Target: Alpha/beta hydrolase, from Haematobacter (possibly one domain of it).

Target sequence: MVKMLIVPGLGGAPAPHWQHWLASTVPGALLVEQMDWHRPCPRQWEVELAGILLQHPGAVLVGHGLGASLIARVVASWPQIRVGGALLVAPRGLESFAPPKLPLNVPAVLVASRNDSSLPWLNARRLAEIWQADMLDLGHAGGIDSDSGYGPWPLARHLAQQLVMDGGGRRTLP

Starting binder, which is the first reference: LEEIKKEFKESDKEIKEFDEKRDKAGDESPEAFEELVRLILKLAEIAKKLTKEQNKEEAKKKNQ

Predicted starting complex, target first:
């Protein structure tokens, strides 16, 4: 049974990226394929992810960069889709692909870096507030990617598995 | 490719219209959810086809 869906950003998550490591070390984790590595396709990505979520109800979502924002957009657009929780690492925006500006209504953790040039710290704080997500401060962790030294990352695994163990909405269901 | 783009736009419009009607009616029935699932899965399949054809088109341009 798939319990965790790992959603990479632009360029995917090739080794040694922490998402690749996470997918290889967590039973029941599935790394979601990028549909177009050279061209962001916002609406196409949104509907493809939504289709995958419907096939794995209650899964915890783990995203990085544009993948984190994609998760947030899909969860916000279709609250009817059952999602266990979301670990959202360094969410990114593009001109035509912005993070949503409304509550996500799922258990969520936003992980941010103080020196991420693509997500200023104050913007990350505002997103966490708007999304009603818990926020984790990694200090000076760059973009939290391969280039900033994020391969094997036991903390991310722990957080994602904690969201899985919490049953993703089990507390709120009879 | 153009046929698939048209199919995507039509199916996407169908979901948006369904969502608008459901929101207006406040319809939270299992039947409304089942229809949403059908529409999303239909559009997701069209999206996969569209992505594949767009990738083929880009590959041809690089070979020119």
């Amino acid at each position: 049974m798939v319990k965790m869906l790992i959603v990479p950003g632009l360029g995917g998550a090739p080794a040694p990226h922490w998402q690749h490591w996470l997918a290889s070390t967590v039973p029941g984790a599935l790394l979601v394929e990028q549909m177009d590595w050279h061209r962001p396709c916002p609406r196409q990505w949104e509907v493809e992810l939504a289709g995958i979520l419907l096939q794995h109800p209650g899964a915890v979502l783990v995203g990085h960069g544009l993948g984190a924002s994609l998760i947030a957009r899909v969860v916000a657009s279709w609250p009817q889709i059952r999602v266990g929780g979301a670990l959202l690492v360094a969410p990114r925006g593009l001109e035509s692909f912005a993070p949503p500006k409304l509550p996500l209504n799922v258990p969520a953790v936003l992980v941010a870096s103080r020196n991420d040039s693509s997500l200023p710290w104050l913007n990350a704080r505002r997103l966490a507030e708007i999304w009603q997500a818990d926020m984790l401060d990694l200090g000076h962790a760059g973009g939290i990617d391969s280039d900033s030294g994020y391969g094997p990352w036991p903390l991310a695994r722990h957080l994602a598995q904690q969201l899985v163990m919490d049953g993703g909405g089990r507390r709120t269901l009879p | 490719l153009e046929e698939i783009k048209k199919e995507f736009k039509e199916s996407d419009k169908e979901i948006k219209e369904f969502d608008e009607k459901r929101d207006k009616a406040g319809d939270e029935s299992p039947e409304a959810f089942e229809e949403l699932v059908r529409l999303i899965l239909k559009l997701a399949e069209i999206a996969k086809k569209l992505t594949k054809e767009q990738n083929k088109e880009e590959a041809k341009k690089k070979n020119q």

The structures and outcomes below are all a prediction model's reading of the interface; none of them is a lab measurement.

## F8L and R22L

Both mutations are in the binder's helix 1. In the reference, F8 lies against the target's R43 and Q44, while R22 only grazes the target's Q80. This candidate is far inferior by the score, so the reference stays. Neither new leucine gets a reliably placed contact. One plausible reason is that leucine gives up the flat aromatic face that can stack on an arginine like R43, though R22L changes at the same time.

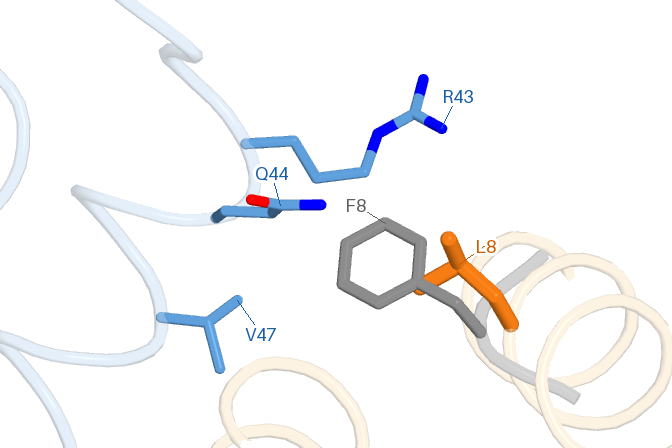
Close-up of F8L, with target residues R43, Q44 and V47; old side chain gray, new one orange, target blue. Each close-up shows one of several predicted models, with close polar atoms joined by dashes; a bond that most other predictions lack is treated as absent in the text.

## A47N

A47 sits on helix 2 of the binder, where its small methyl group rests against the target's E48. The mutation puts a larger, polar asparagine there. The calculation strongly disfavors it, and the reference is unchanged. The model can't place N47 with confidence, so there is no new contact to interpret. Probably the extra size and polarity are unwelcome at a spot that alanine fits closely.

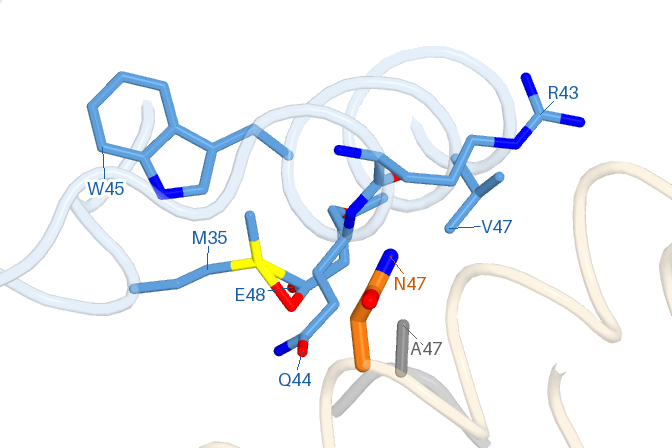
Close-up of A47N, laid onto the earlier design's pose, with target residues M35, R43, Q44, W45, V47 and E48.

## I15K and Q54R

I15, on helix 1, has no steady contact with the target. Q54, on helix 2, hydrogen-bonds to the target's R39 and Q44 and also lies along R39. By the score the candidate is inferior, and the reference holds. K15 reaches W78 but comes close to R43, and R54 keeps Q44 but now sits beside R39. T51 loses its hydrogen bonds to Q44 and E48. The likely problem is positive charge added next to target arginines; which mutation costs more can't be told.

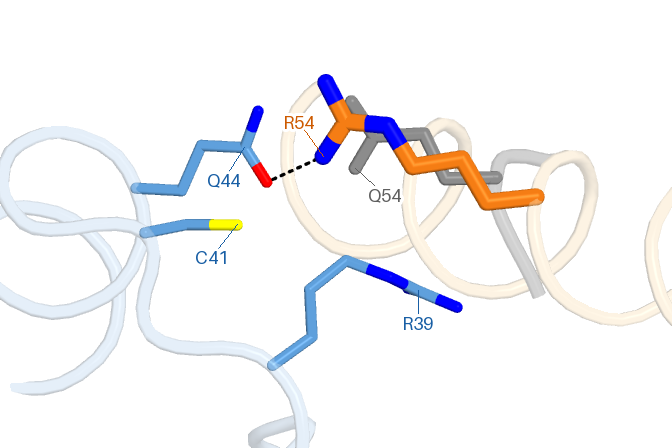
Close-up of Q54R, with target residues R39, C41 and Q44.

## D12I and T51L

On helix 1, D12 forms a salt bridge with the target's R43. On helix 2, T51 hydrogen-bonds to Q44 and E48. Both mutations swap a polar side chain for a greasy one. The result is strongly disfavored by the calculation, and the reference remains. Neither new residue has a trustworthy position. It seems likely that the charged and polar target residues here are left without partners, but the pair doesn't show which loss matters more.

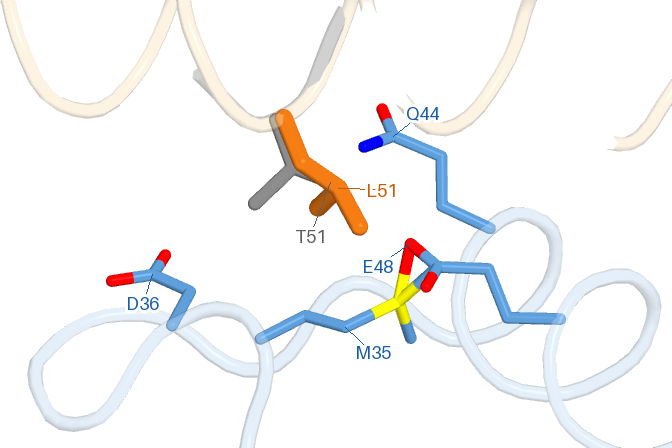
Close-up of T51L, laid onto the earlier design's pose, with target residues M35, D36, Q44 and E48.

## L43K and A44M

These neighbors are on helix 2. L43 rests on the target's V47, and A44 just brushes V47 and G51. The candidate is inferior by the score, so the reference carries on. The binder is now modelled in a different place: K43 makes a salt bridge with D134, and M44 lies against Q162 and L163. A lysine is a poor match for V47, which may help explain why the original site is abandoned.

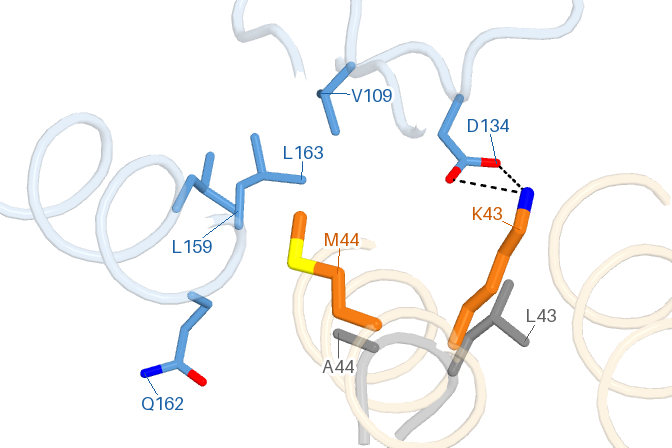
Close-up of A44M and L43K, with the old binder laid onto the new pose and target residues V109, D134, L159, Q162 and L163.

## V37A

V37, on helix 2, touches the target's L54. The mutation trims it to alanine, a smaller nonpolar side chain. This candidate is superior by the score and becomes the new reference. A37 still meets L54, and the binder's F33 now reaches L54 as well. A reasonable inference is that the smaller residue makes room for the phenylalanine.

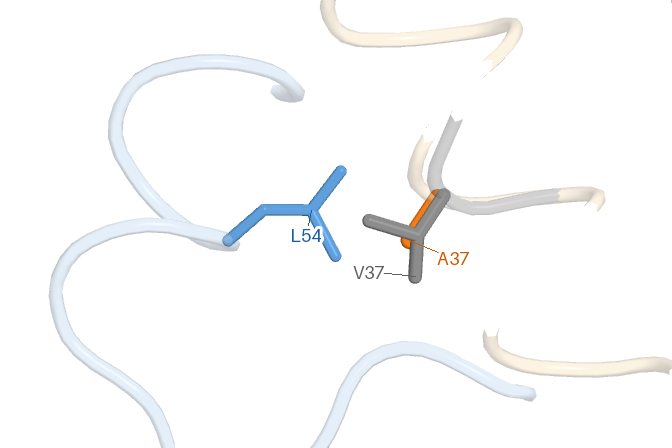
Close-up of V37A, with target residue L54.

## I40E and N55D

I40 is on helix 2, set among the target's A50, L54 and W78. N55, farther along the same helix, hydrogen-bonds to R39. The calculation strongly disfavors this candidate, and the V37A design stays as the reference. Neither E40 nor D55 is placed with confidence. A negative charge pushed into a nonpolar patch is the likeliest culprit, though N55D isn't tested separately.

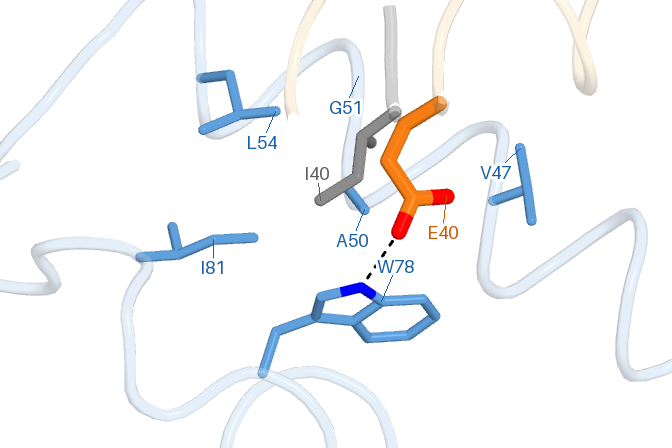
Close-up of I40E, with target residues V47, A50, G51, L54, W78 and I81.

## A37I

This goes back to position 37, where A37 touches L54, and installs a side chain bulkier than the original valine. It is inferior by the score, and the reference keeps its alanine. I37 still contacts L54 and L36 gains W78, but F33 loses L54. That fits the idea that bulk at 37 crowds out the phenylalanine.

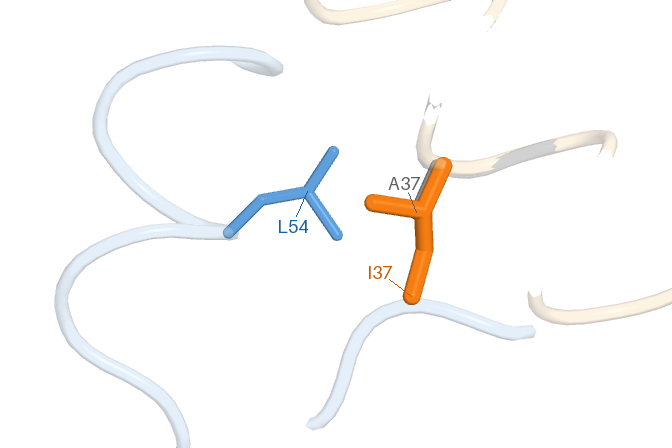
Close-up of A37I, with target residue L54.

## T51N

T51 hydrogen-bonds to the target's Q44 and E48, and asparagine is another polar residue able to do so. The score puts this candidate level with the reference, which therefore stays. N51 keeps both hydrogen bonds, while nearby Q54 loses its own to Q44. One polar side chain seems to stand in for the other with no clear net gain.

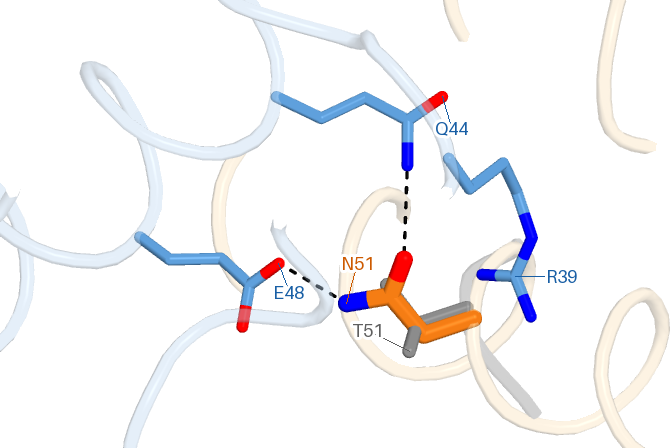
Close-up of T51N, with target residues R39, Q44 and E48.

## F8W and I15L

Both are helix 1 positions. F8 lies against R43 and Q44, and I15 still has no steady contact. The mutations enlarge the aromatic at 8 and reshape the aliphatic side chain at 15. The calculation favors this candidate, and it becomes the new reference. W8 stays on R43 and Q44, and L15 lightly touches R43 and W78. D19 gains a hydrogen bond to W78, K16 lies against R43, and L36 reaches W78. There are losses too: L50 no longer rests on Q44, T51 drops its hydrogen bond to E48, and Q54 drops the one to Q44. Tryptophan's broader face may suit R43, but the two mutations can't be separated.

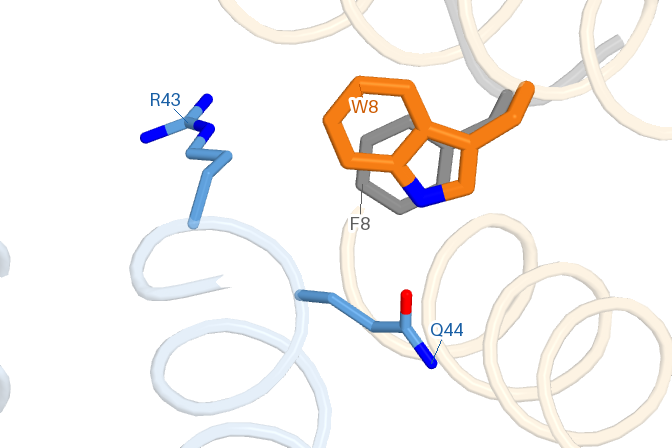
Close-up of F8W, with target residues R43 and Q44.

## Q54W

In the current reference, Q54 lies along the target's R39 without a hydrogen bond. Tryptophan offers a large aromatic surface instead. The outcome is a draw by the score, so the reference doesn't change. W54 also covers R39, and T51 gains a hydrogen bond to it, but N55 loses its hydrogen bond and E58 its salt bridge with that same arginine. The gains and losses around R39 may simply cancel.

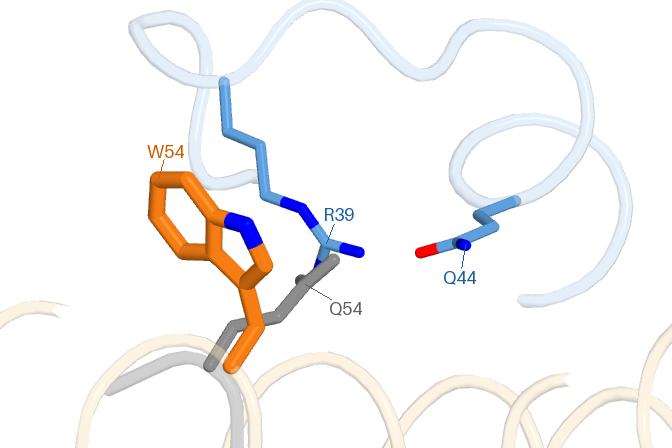
Close-up of Q54W, with target residues R39 and Q44.

## D19I and E58S

D19, on helix 1, hydrogen-bonds to the target's W78. E58, near the end of helix 2, forms a salt bridge with R39. This candidate is disfavored by the calculation, and the reference stands. I19 only skims W78, S58 has no steady contact, and K16 no longer lies against R43. Losing two polar interactions at once is the probable cause, with the shares unknown.

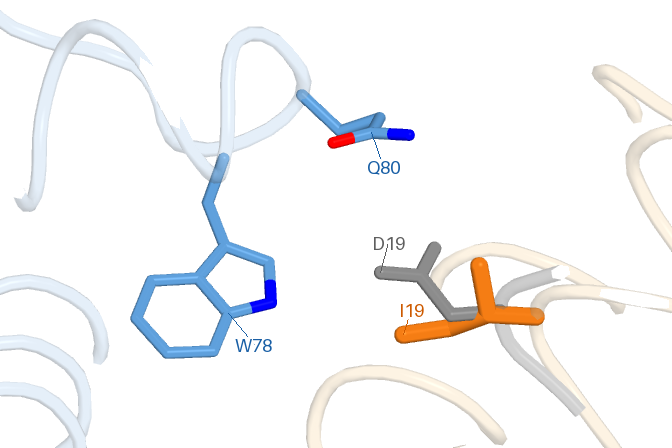
Close-up of D19I, with target residues W78 and Q80.

## L43F

L43, on helix 2, sits on the target's V47. Phenylalanine is also nonpolar, but larger and flat. By the score, the candidate is far inferior, and leucine stays in the reference. Oddly, the contacts look richer: F43 touches both R43 and V47, K48 meets E48, and L50 meets Q44. Nothing in them explains the drop, so more contacts need not mean a better prediction.

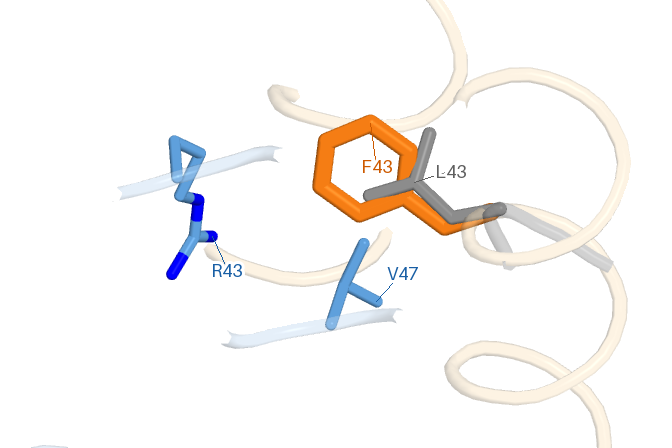
Close-up of L43F, with target residues R43 and V47.

## A44V and L50T

A44 touches the target's V47, and L50 only skims Q44; both are on helix 2. The calculation finds no real difference, and the reference is retained. V44 still meets V47 and T50 still skims Q44, although L41 loses G51. The pair looks tolerated, but opposing effects could be hidden in it.

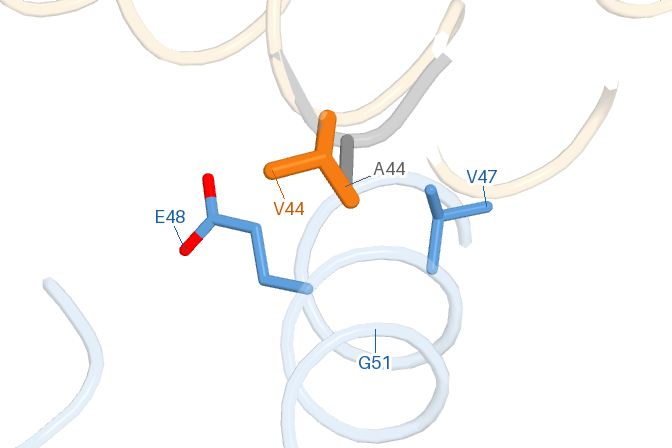
Close-up of A44V, with target residues V47, E48 and G51.

## W8H and L41A

W8 lies against R43 and Q44 from helix 1, while L41 covers G51 and L54 from helix 2. This candidate is far inferior by the score, so both residues remain in the reference. H8 merely grazes Q44, A41 has no steady contact, and N55 loses its hydrogen bond to R39. Less nonpolar surface at both positions is a sensible explanation, without saying which one dominates.

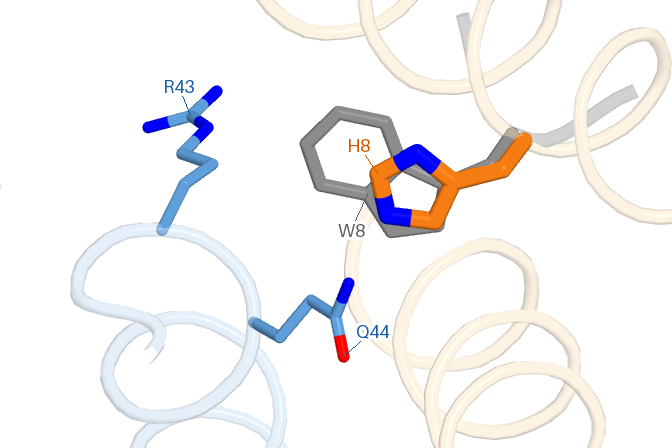
Close-up of W8H, with target residues R43 and Q44.

## D12S and E58Q

Two acids are neutralized here: D12, in a salt bridge with R43, and E58, in one with R39. The calculation strongly disfavors the change, and the reference keeps both. S12 has no steady contact and Q58 only skims R39. K16 moves off R43, and A44 loses V47. Removing negative charge that faces two arginines probably hurts, but the mutations are not separated.

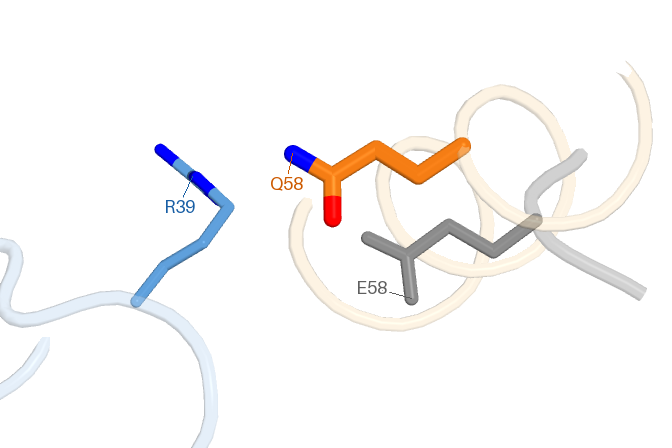
Close-up of E58Q, with target residue R39.

## L36W and A47F

L36 rests on W78 and Q80, and A47 on Q44 and E48, all from helix 2. Both mutations add a large aromatic. The candidate is far inferior by the score, and the reference stays. The pose shifts: W36 reaches A50, L54, W78 and I81, and F47 touches M35 and E48. Meanwhile W8 leaves R43, D19 loses its hydrogen bond to W78, and F33 leaves L54. The added bulk probably displaces contacts made elsewhere.

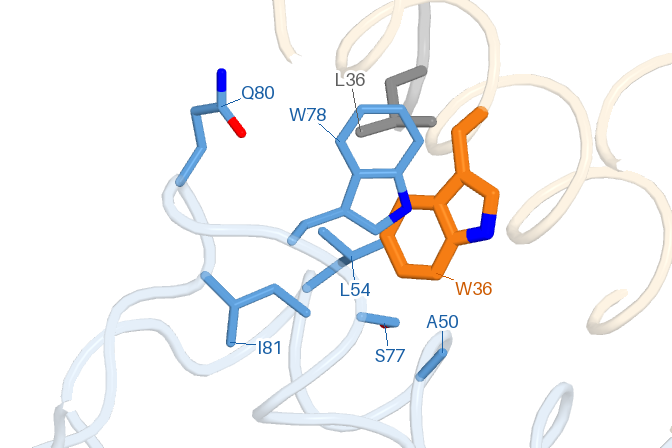
Close-up of L36W, with target residues A50, L54, S77, W78, Q80 and I81.

## A47H

A47 again, this time alone: it rests on Q44 and E48, and histidine is larger and polar. The calculation strongly disfavors it, and alanine remains. H47 keeps both neighbors and even gains a hydrogen bond to E48, so the contacts don't account for the result. A cost of fitting the larger side chain is possible, but it isn't visible here.

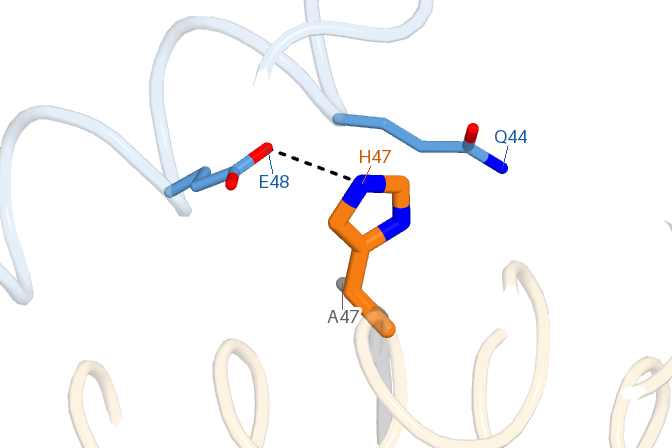
Close-up of A47H, with target residues Q44 and E48.

## Where it ends up

The overall best is the starting binder with V37A, F8W and I15L, and it is far superior to the start by the score.

Final sequence: LEEIKKEWKESDKELKEFDEKRDKAGDESPEAFEELARLILKLAEIAKKLTKEQNKEEAKKKNQ

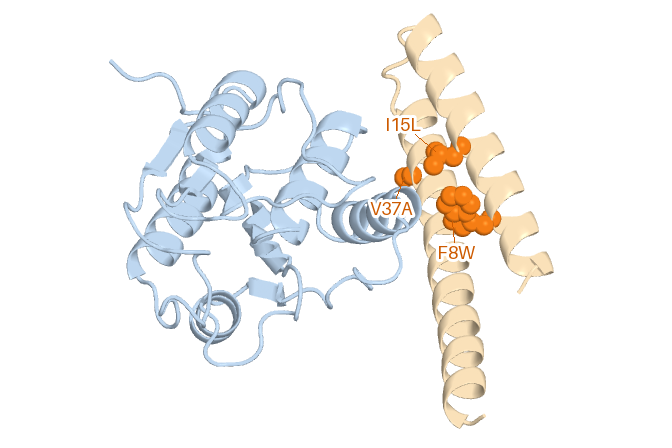
The whole final complex, target pale blue and binder pale orange, with side chains that differ from the start as orange spheres.

## What this target wants from a binder

The predictions favor a nonpolar stripe on helix 2, with F33, L36, A37, I40, L41 and L43 facing the target's V47, A50, G51, L54 and W78. Keep charge out of it: glutamate at 40 and lysine at 43 both do poorly, though each comes with a second mutation. Size matters as well. Position 37 prefers alanine to valine or isoleucine, and 43 prefers leucine to phenylalanine. Position 47 wants alanine, since asparagine and histidine each fail alone.

Around that stripe, the target's R39 and R43 call for acids or a flat aromatic. D12 and E58 supply the negative charge, and W8 covers R43. Every replacement of those acids is disfavored, but always as part of a pair, as is every swap at 8 for something other than an aromatic ring as large as phenylalanine's. Avoid adding positive charge near these arginines. Position 51 accepts threonine or asparagine, and 54 accepts glutamine or tryptophan, so neither looks like the place to expect a large gain.